The target is the DUF488 domain-containing protein from Selenomonas montiformis.

Target sequence: MQHIFLLSAYEITAAAFFQKLKQERTDLVLDIRLNNTSQLCGFTKEKDLSFFVSQLTGAAYIHDLDFAPTKQLLDGYIKEHLPWNEYATAYLKLLNQRHGERLWEERYKKYGSVCLLGTETKKRRSHNEVLLDVLQNGF

Starting minibinder: SEEEEREILRQVIQFLIFLIEFFALESGSGPGSLSPEQIEEMLRLVIKFYKNKRKQAKEEEEEEEEEEDEEEEEEEEQ

Structure prediction before any mutation:
Amino acid sequence: MQHIFLLSAYEITAAAFFQKLKQERTDLVLDIRLNNTSQLCGFTKEKDLSFFVSQLTGAAYIHDLDFAPTKQLLDGYIKEHLPWNEYATAYLKLLNQRHGERLWEERYKKYGSVCLLGTETKKRRSHNEVLLDVLQNGF
Amino acid sequence: SEEEEREILRQVIQFLIFLIEFFALESGSGPGSLSPEQIEEMLRLVIKFYKNKRKQAKEEEEEEEEEEDEEEEEEEEQ
């Protein structure tokens, strides 16, 4: 049984982020953000985060766009205020169209403890919550 | 440039501050209780981080040059 948990790239200090990874004995940080290369990402910019994850925790770091929302779907949620329930339903449909269950079994079943990195804030929920639910409760 | 080097050094300093906090949390001690082994590891990580930031700056410079070339082509079309 995999241990799977969520972290957000927002509203967390770097020290707290990596201490959480240590506390969970994380084997993989799976980054499922659509956008992770902007300077606005701070310490979570992909090149920096990959370095920090490997050097400070020993975990693998993978950015997998097959589990990210499309630009159109994300813009609908962020810019056009699509309600969470509709966004979550569309994201789940996207996961199934991409054969997400099979991809997960092929790529990530081997990891004992997995962090799903998303974009939750005090005001917004993130698609990593939807992925966690289906991984725990079934596609 | 000197501005790029100053920005890299600023980030290295911020990274060092982060490492002090991180290792203090791991040991359960305050920042002043770091062992010689932790200090050595911090220095190793700082050096690796500095090298990584210089590599990133080179890659970003190359990307900016490509974008500038595209902008010049668009201006010529106008």

Every structure and outcome described here was computed, and none was measured.

## Variant 1: F22→L

Relative to the starting design, F22→L made an equivalent predicted binder. On the binder's first helix, F22 had rested against target F18, Q19, K22 and L56, with a backbone hydrogen bond to Q19. Leucine kept only L56, but the binder shifted and its own F18 reached target F52, perhaps compensating. The swap was not kept.

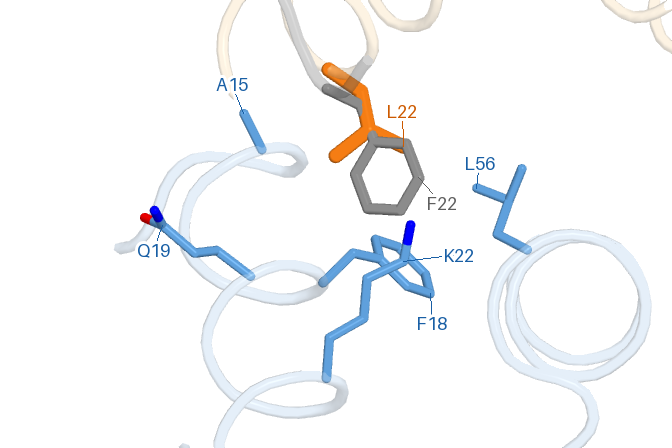
F22→L near target F18, Q19, K22 and L56, with the old side chain gray, the new one orange and target residues blue. Dashes in these pictures mark polar contacts in a single prediction; some don't hold up in repeat predictions, and the text doesn't count them.

## Variant 2: E26→D

E26→D seemed to leave predicted affinity where it was. Further along the first helix, E26 had formed a salt bridge with target K22. The shorter aspartate preserved it as the binder repositioned, so either acid apparently served. Glutamate stayed.

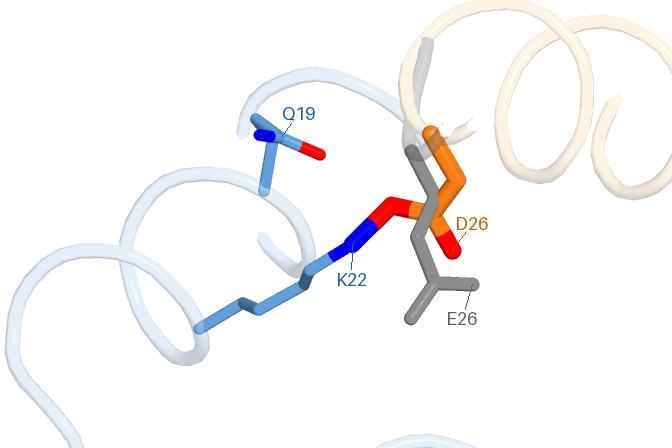
E26→D beside target Q19 and K22.

## Variant 3: E60→D

When E60→D was introduced, the modelled complex was about as tight as before. This second-helix glutamate had paired with K45 in a target loop. Aspartate found no lasting partner in the shifted pose, suggesting that the salt bridge was worth little. The swap was dropped.

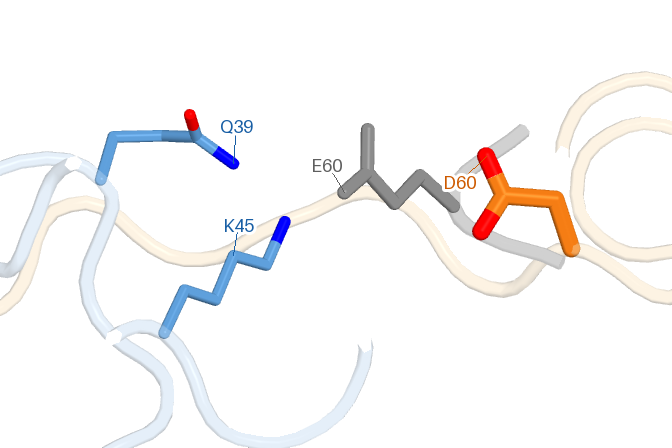
E60→D with target Q39 and K45.

## Variant 4: N52→D

N52→D left predicted binding essentially unchanged. From the second helix, N52 had only grazed target K47, D48 and F51. Aspartate settled against F51, and binder F18 picked up target F52, but neither contact brought a clear benefit. The starting design remained the best so far.

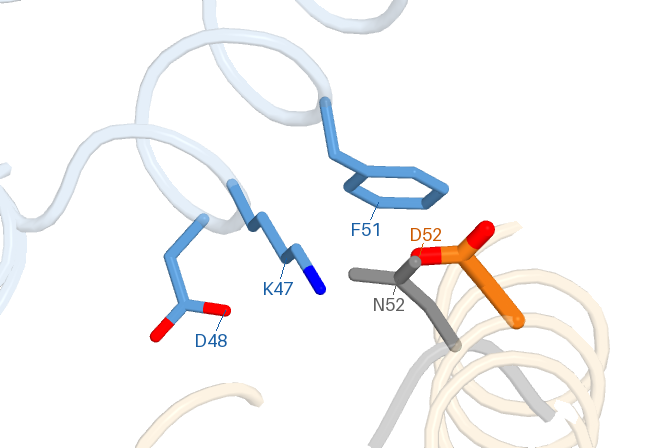
N52→D near target K47, D48 and F51.

## Variant 5: E59→L

The E59→L variant was predicted to perform like the best design so far. Leucine gave up the second helix's salt bridge to target K47 and made no stable contact in its place, while the binder moved. This charge pair also looked dispensable. The swap was set aside.

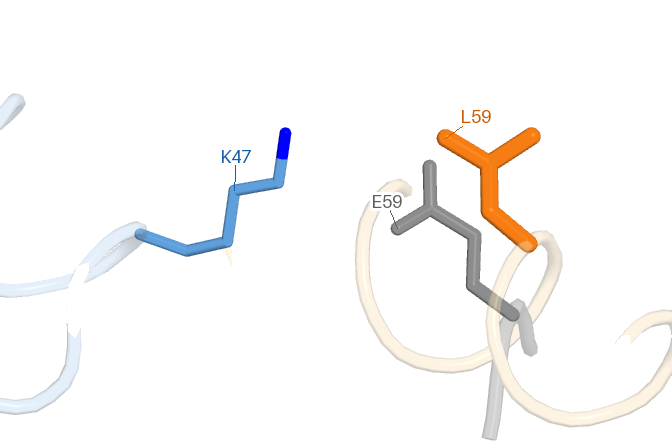
E59→L beside target K47.

## Variant 6: F18→R

F18→R made a poorer predicted binder than the best design so far. Binder F18, on the first helix, had nestled among target A14, A15, F18 and L56. With arginine, no reliable binding arrangement emerged, so the new contacts are unknown. Burying a charge in such a nonpolar patch was probably costly, and the swap was rejected.

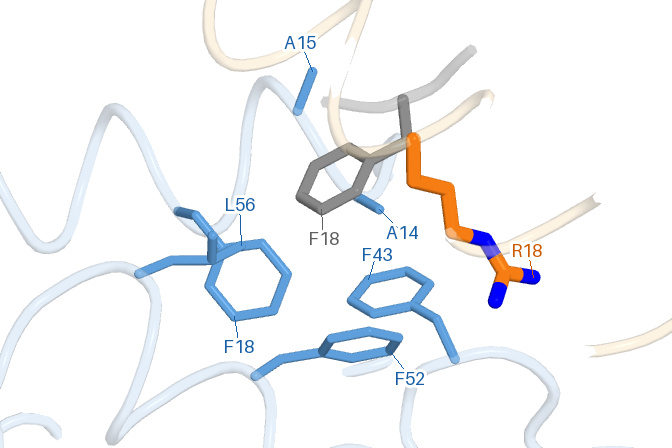
F18→R among target A14, A15, F18, F43, F52 and L56.

## Variant 7: E21→A

E21→A appeared to leave expected affinity about the same. E21 had leaned on target A15 from the first helix, and alanine only brushed it. The binder shifted and its F22 lost both its packing and its backbone hydrogen bond with target Q19, at no evident cost. Glutamate was retained.

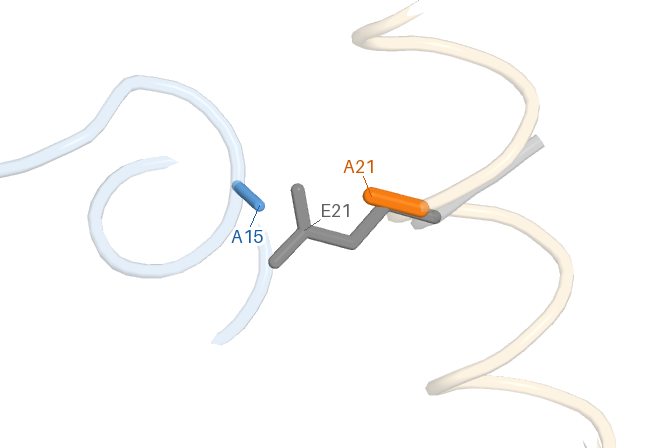
E21→A beside target A15.

## Variant 8: E60→P

With E60→P, the predicted complex was neither tighter nor weaker. The salt bridge to target K45 disappeared again. In the altered pose, binder E70 met target Y10, and binder K53 moved away from the like-charged K45. Proline usually disrupts helices, so this position seemed quite forgiving. The swap was not adopted.

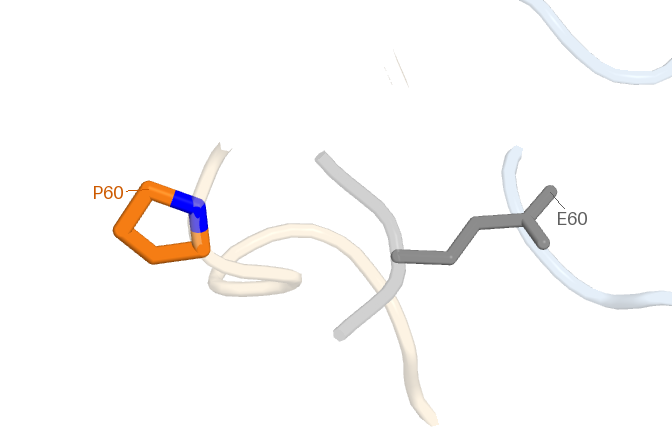
E60→P, with the old binder laid onto the new pose and no target residue close enough to draw.

## Variant 9: N52→F

N52→F shifted predicted binding strongly in the binder's favor. Where asparagine had skimmed the surface, phenylalanine lay against target K47 and F51. A broad ring can cover both an aromatic neighbor and the hydrocarbon stretch of a lysine, which may explain why it achieved what aspartate had not. This became the best design so far.

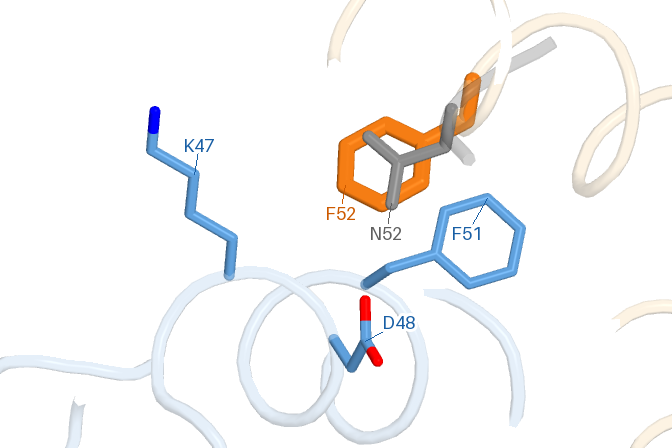
N52→F near target K47, D48 and F51.

## Variant 10: K53→E

The K53→E variant fell far short of the best design so far in predicted binding. K53, next to the new phenylalanine, had formed a salt bridge with target D48. Glutamate put a negative charge beside that acid, and the binder shifted. Trading attraction for repulsion likely caused the drop, so lysine stayed.

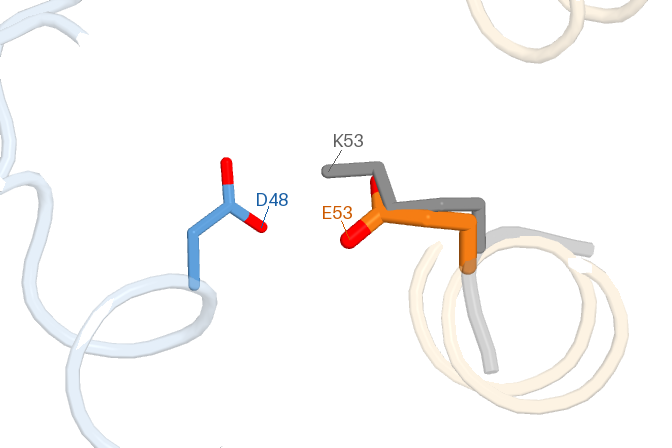
K53→E beside target D48.

## Variant 11: L19→E

Compared with the best design so far, L19→E gave a weaker predicted binder. L19, on the first helix, had only lightly touched target L56. Glutamate held no contact, and binder F15 lost its packing with target F51. The leucine may have helped support the neighboring nonpolar contacts, and it was kept.

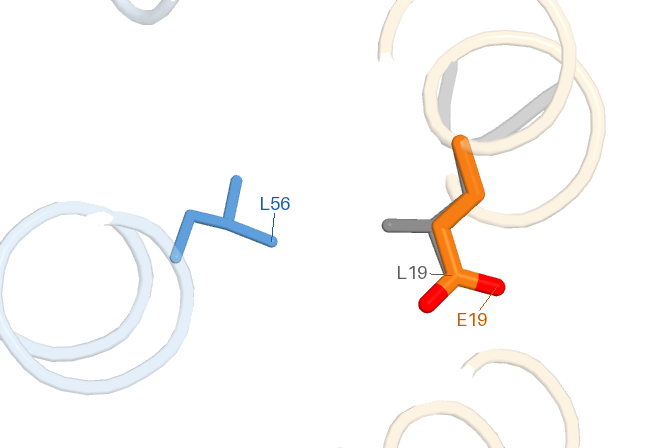
L19→E near target L56.

## Variant 12: F22→Y

F22→Y seemed to leave computed affinity unchanged. Tyrosine kept the contacts with target F18, Q19 and L56, including the backbone hydrogen bond to Q19. It exchanged K22 for A15 and added a hydrogen bond to the backbone of L56. That bond may merely have repaid the cost of taking a hydroxyl out of water. Phenylalanine stayed.

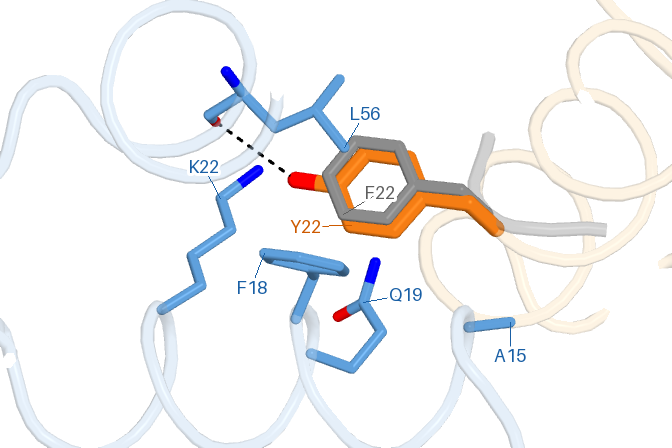
F22→Y among target A15, F18, Q19, K22 and L56.

## Variant 13: L25→K

Introducing L25→K weakened the modelled complex. From the first helix, L25 had covered target A15 and Q19. Lysine kept only a glancing contact with Q19, and the binder moved. A branched, nonpolar side chain apparently suited this uncharged surface better, and the swap was discarded.

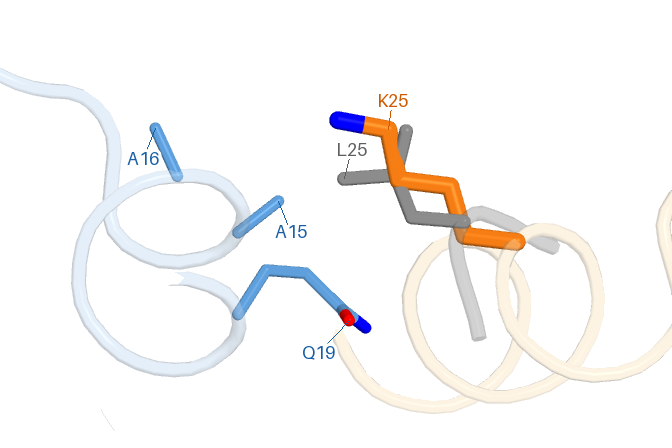
L25→K near target A15, A16 and Q19.

## Variant 14: F52→L

F52→L, placed in the best design so far, shifted predicted binding unfavorably. Leucine still met target F51 but lost the contact that binder F52 had made with target K47. Binder E59 regained its salt bridge to K47 without making up the difference. The ring's size or flat shape seemed to matter, so it stayed.

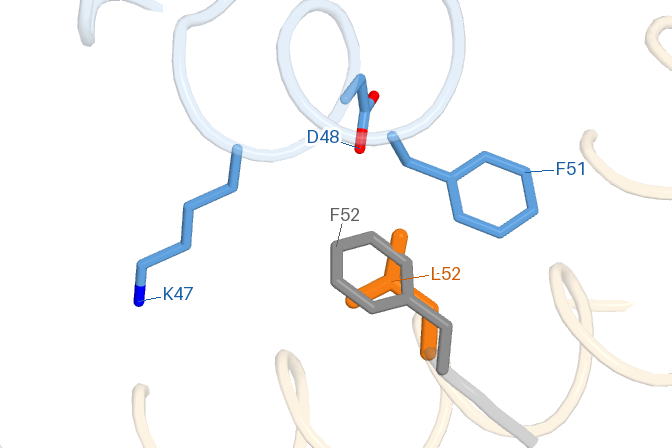
F52→L near target K47, D48 and F51.

## Variant 15: E21→Q

The E21→Q variant was predicted to underperform the best design so far. Glutamate and glutamine both just brushed target A15, so the contacts did not explain the decline. Lost charge alone is an unconvincing reason, since alanine had been tolerated in the earlier design. The swap was dropped.

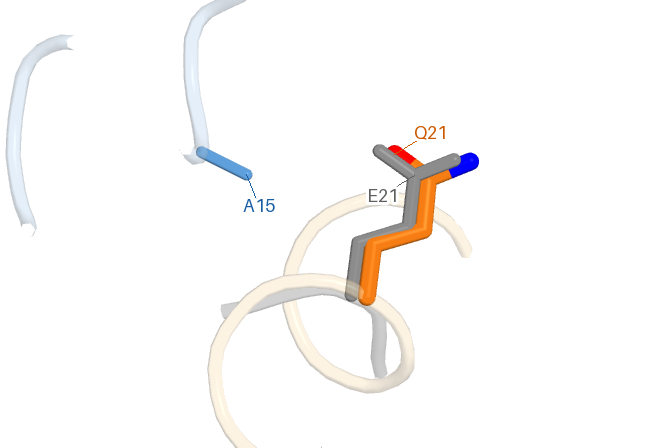
E21→Q beside target A15.

## Variant 16: E26→M

E26→M made a better predicted binder than the best design so far. Methionine gave up the salt bridge to target K22 and instead lay along both Q19 and K22. Covering the carbon portions of those side chains was plausibly worth more than the charge pair either acid had offered. The swap was carried forward alongside N52→F.

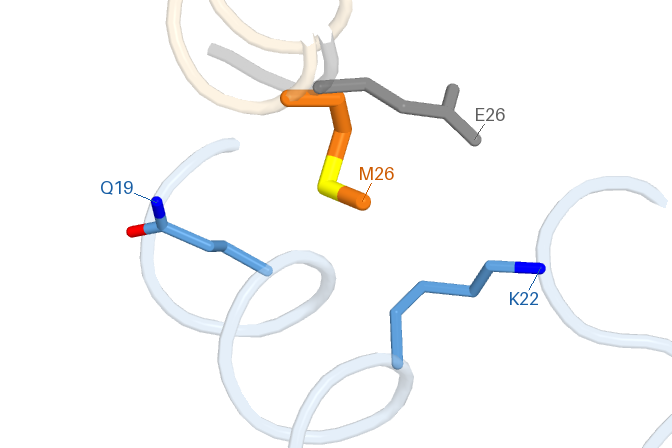
E26→M beside target Q19 and K22.

## Variant 17: L19→F

L19→F appeared to lower predicted affinity sharply. L19 had by now settled against target L56, whereas phenylalanine met target F52. The binder shifted, its L45 gaining target Q55 and its F22 losing target K22. The ring may have been too bulky for a spot that had also disfavored glutamate. Leucine stayed.

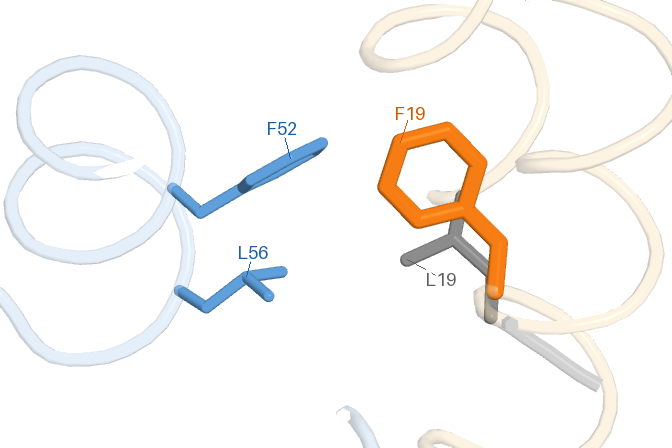
L19→F near target F52 and L56.

## Variant 18: F18→M and Q56→E

When F18→M and Q56→E were introduced together, the predicted complex was tighter. Methionine kept the ring's contacts with target A14, F18, F52 and L56, losing only A15. Unlike arginine, it preserved the site's nonpolar character.

On the second helix, Q56 had rested on target K47, while E56 sat near the like-charged target D48, normally an unfavorable arrangement. The contacts offered no clear explanation for the gain, and neither swap was tried alone, so neither can take the credit. Both were carried forward.

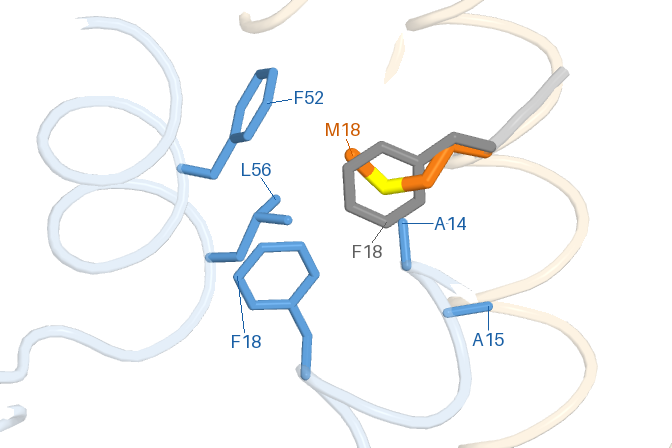
F18→M among target A14, A15, F18, F52 and L56.

## Variant 19: I47→G

I47→G left predicted binding level with the best design so far. Neither residue at this second-helix position made lasting contact with the target, which probably explains the indifference. The swap was not kept.

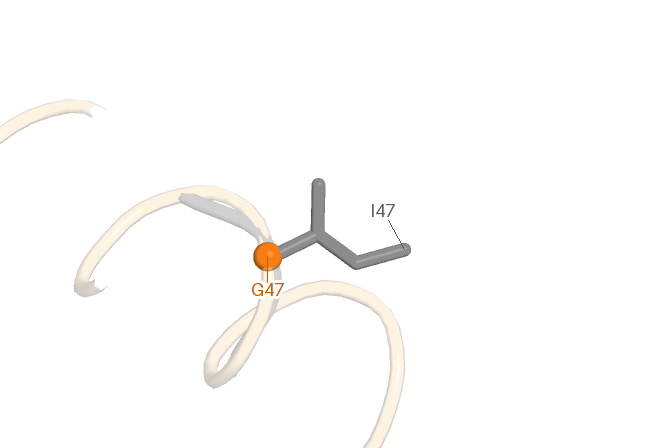
I47→G, with no target residue close enough to draw.

## The resulting design

The best design overall was variant 18, carrying F18→M, E26→M, N52→F and Q56→E. Its interface was modelled with confidence, and its predicted binding was far better than that of the starting design.

Final sequence: SEEEEREILRQVIQFLIMLIEFFALMSGSGPGSLSPEQIEEMLRLVIKFYKFKRKEAKEEEEEEEEEEDEEEEEEEEQ

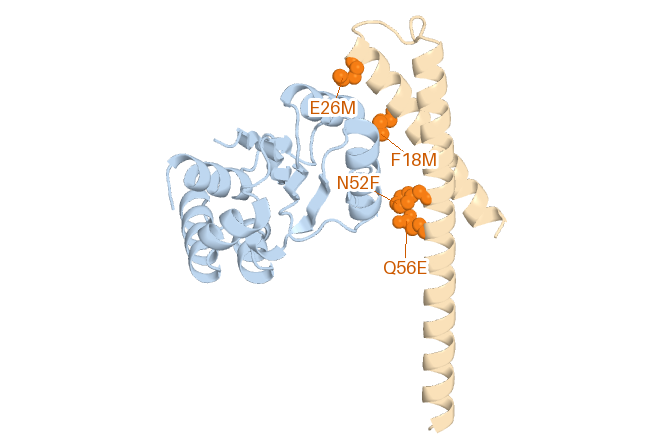
The whole final complex, with the target pale blue, the binder pale orange and side chains that differ from the start as orange spheres.

## What this target wants

The predictions favored broad nonpolar coverage from both binder helices. On the first, binder position 18 suited phenylalanine or methionine against target A14, F18, F52 and L56. Leucine was preferred at 19, beside target L56, and at 25, over target A15 and Q19. Position 22 accepted phenylalanine, tyrosine or leucine, while methionine at 26 did better than an acid against target Q19 and K22.

On the second helix, the clearest predicted gain came from phenylalanine at binder position 52, spanning target K47 and F51. Binder F15 and F49 also met target F51 and F52, and binder K48 hydrogen-bonded to target Q55, though those positions were never varied. Among charges, the models favored lysine at 53 opposite target D48, whereas the salt bridges from 59 and 60 appeared expendable.

The predictions argued against arginine at binder position 18, glutamate or a bulky ring at 19, lysine at 25, shrinking the ring at 52 to leucine, an acid at 53 and, for unclear reasons, glutamine at 21.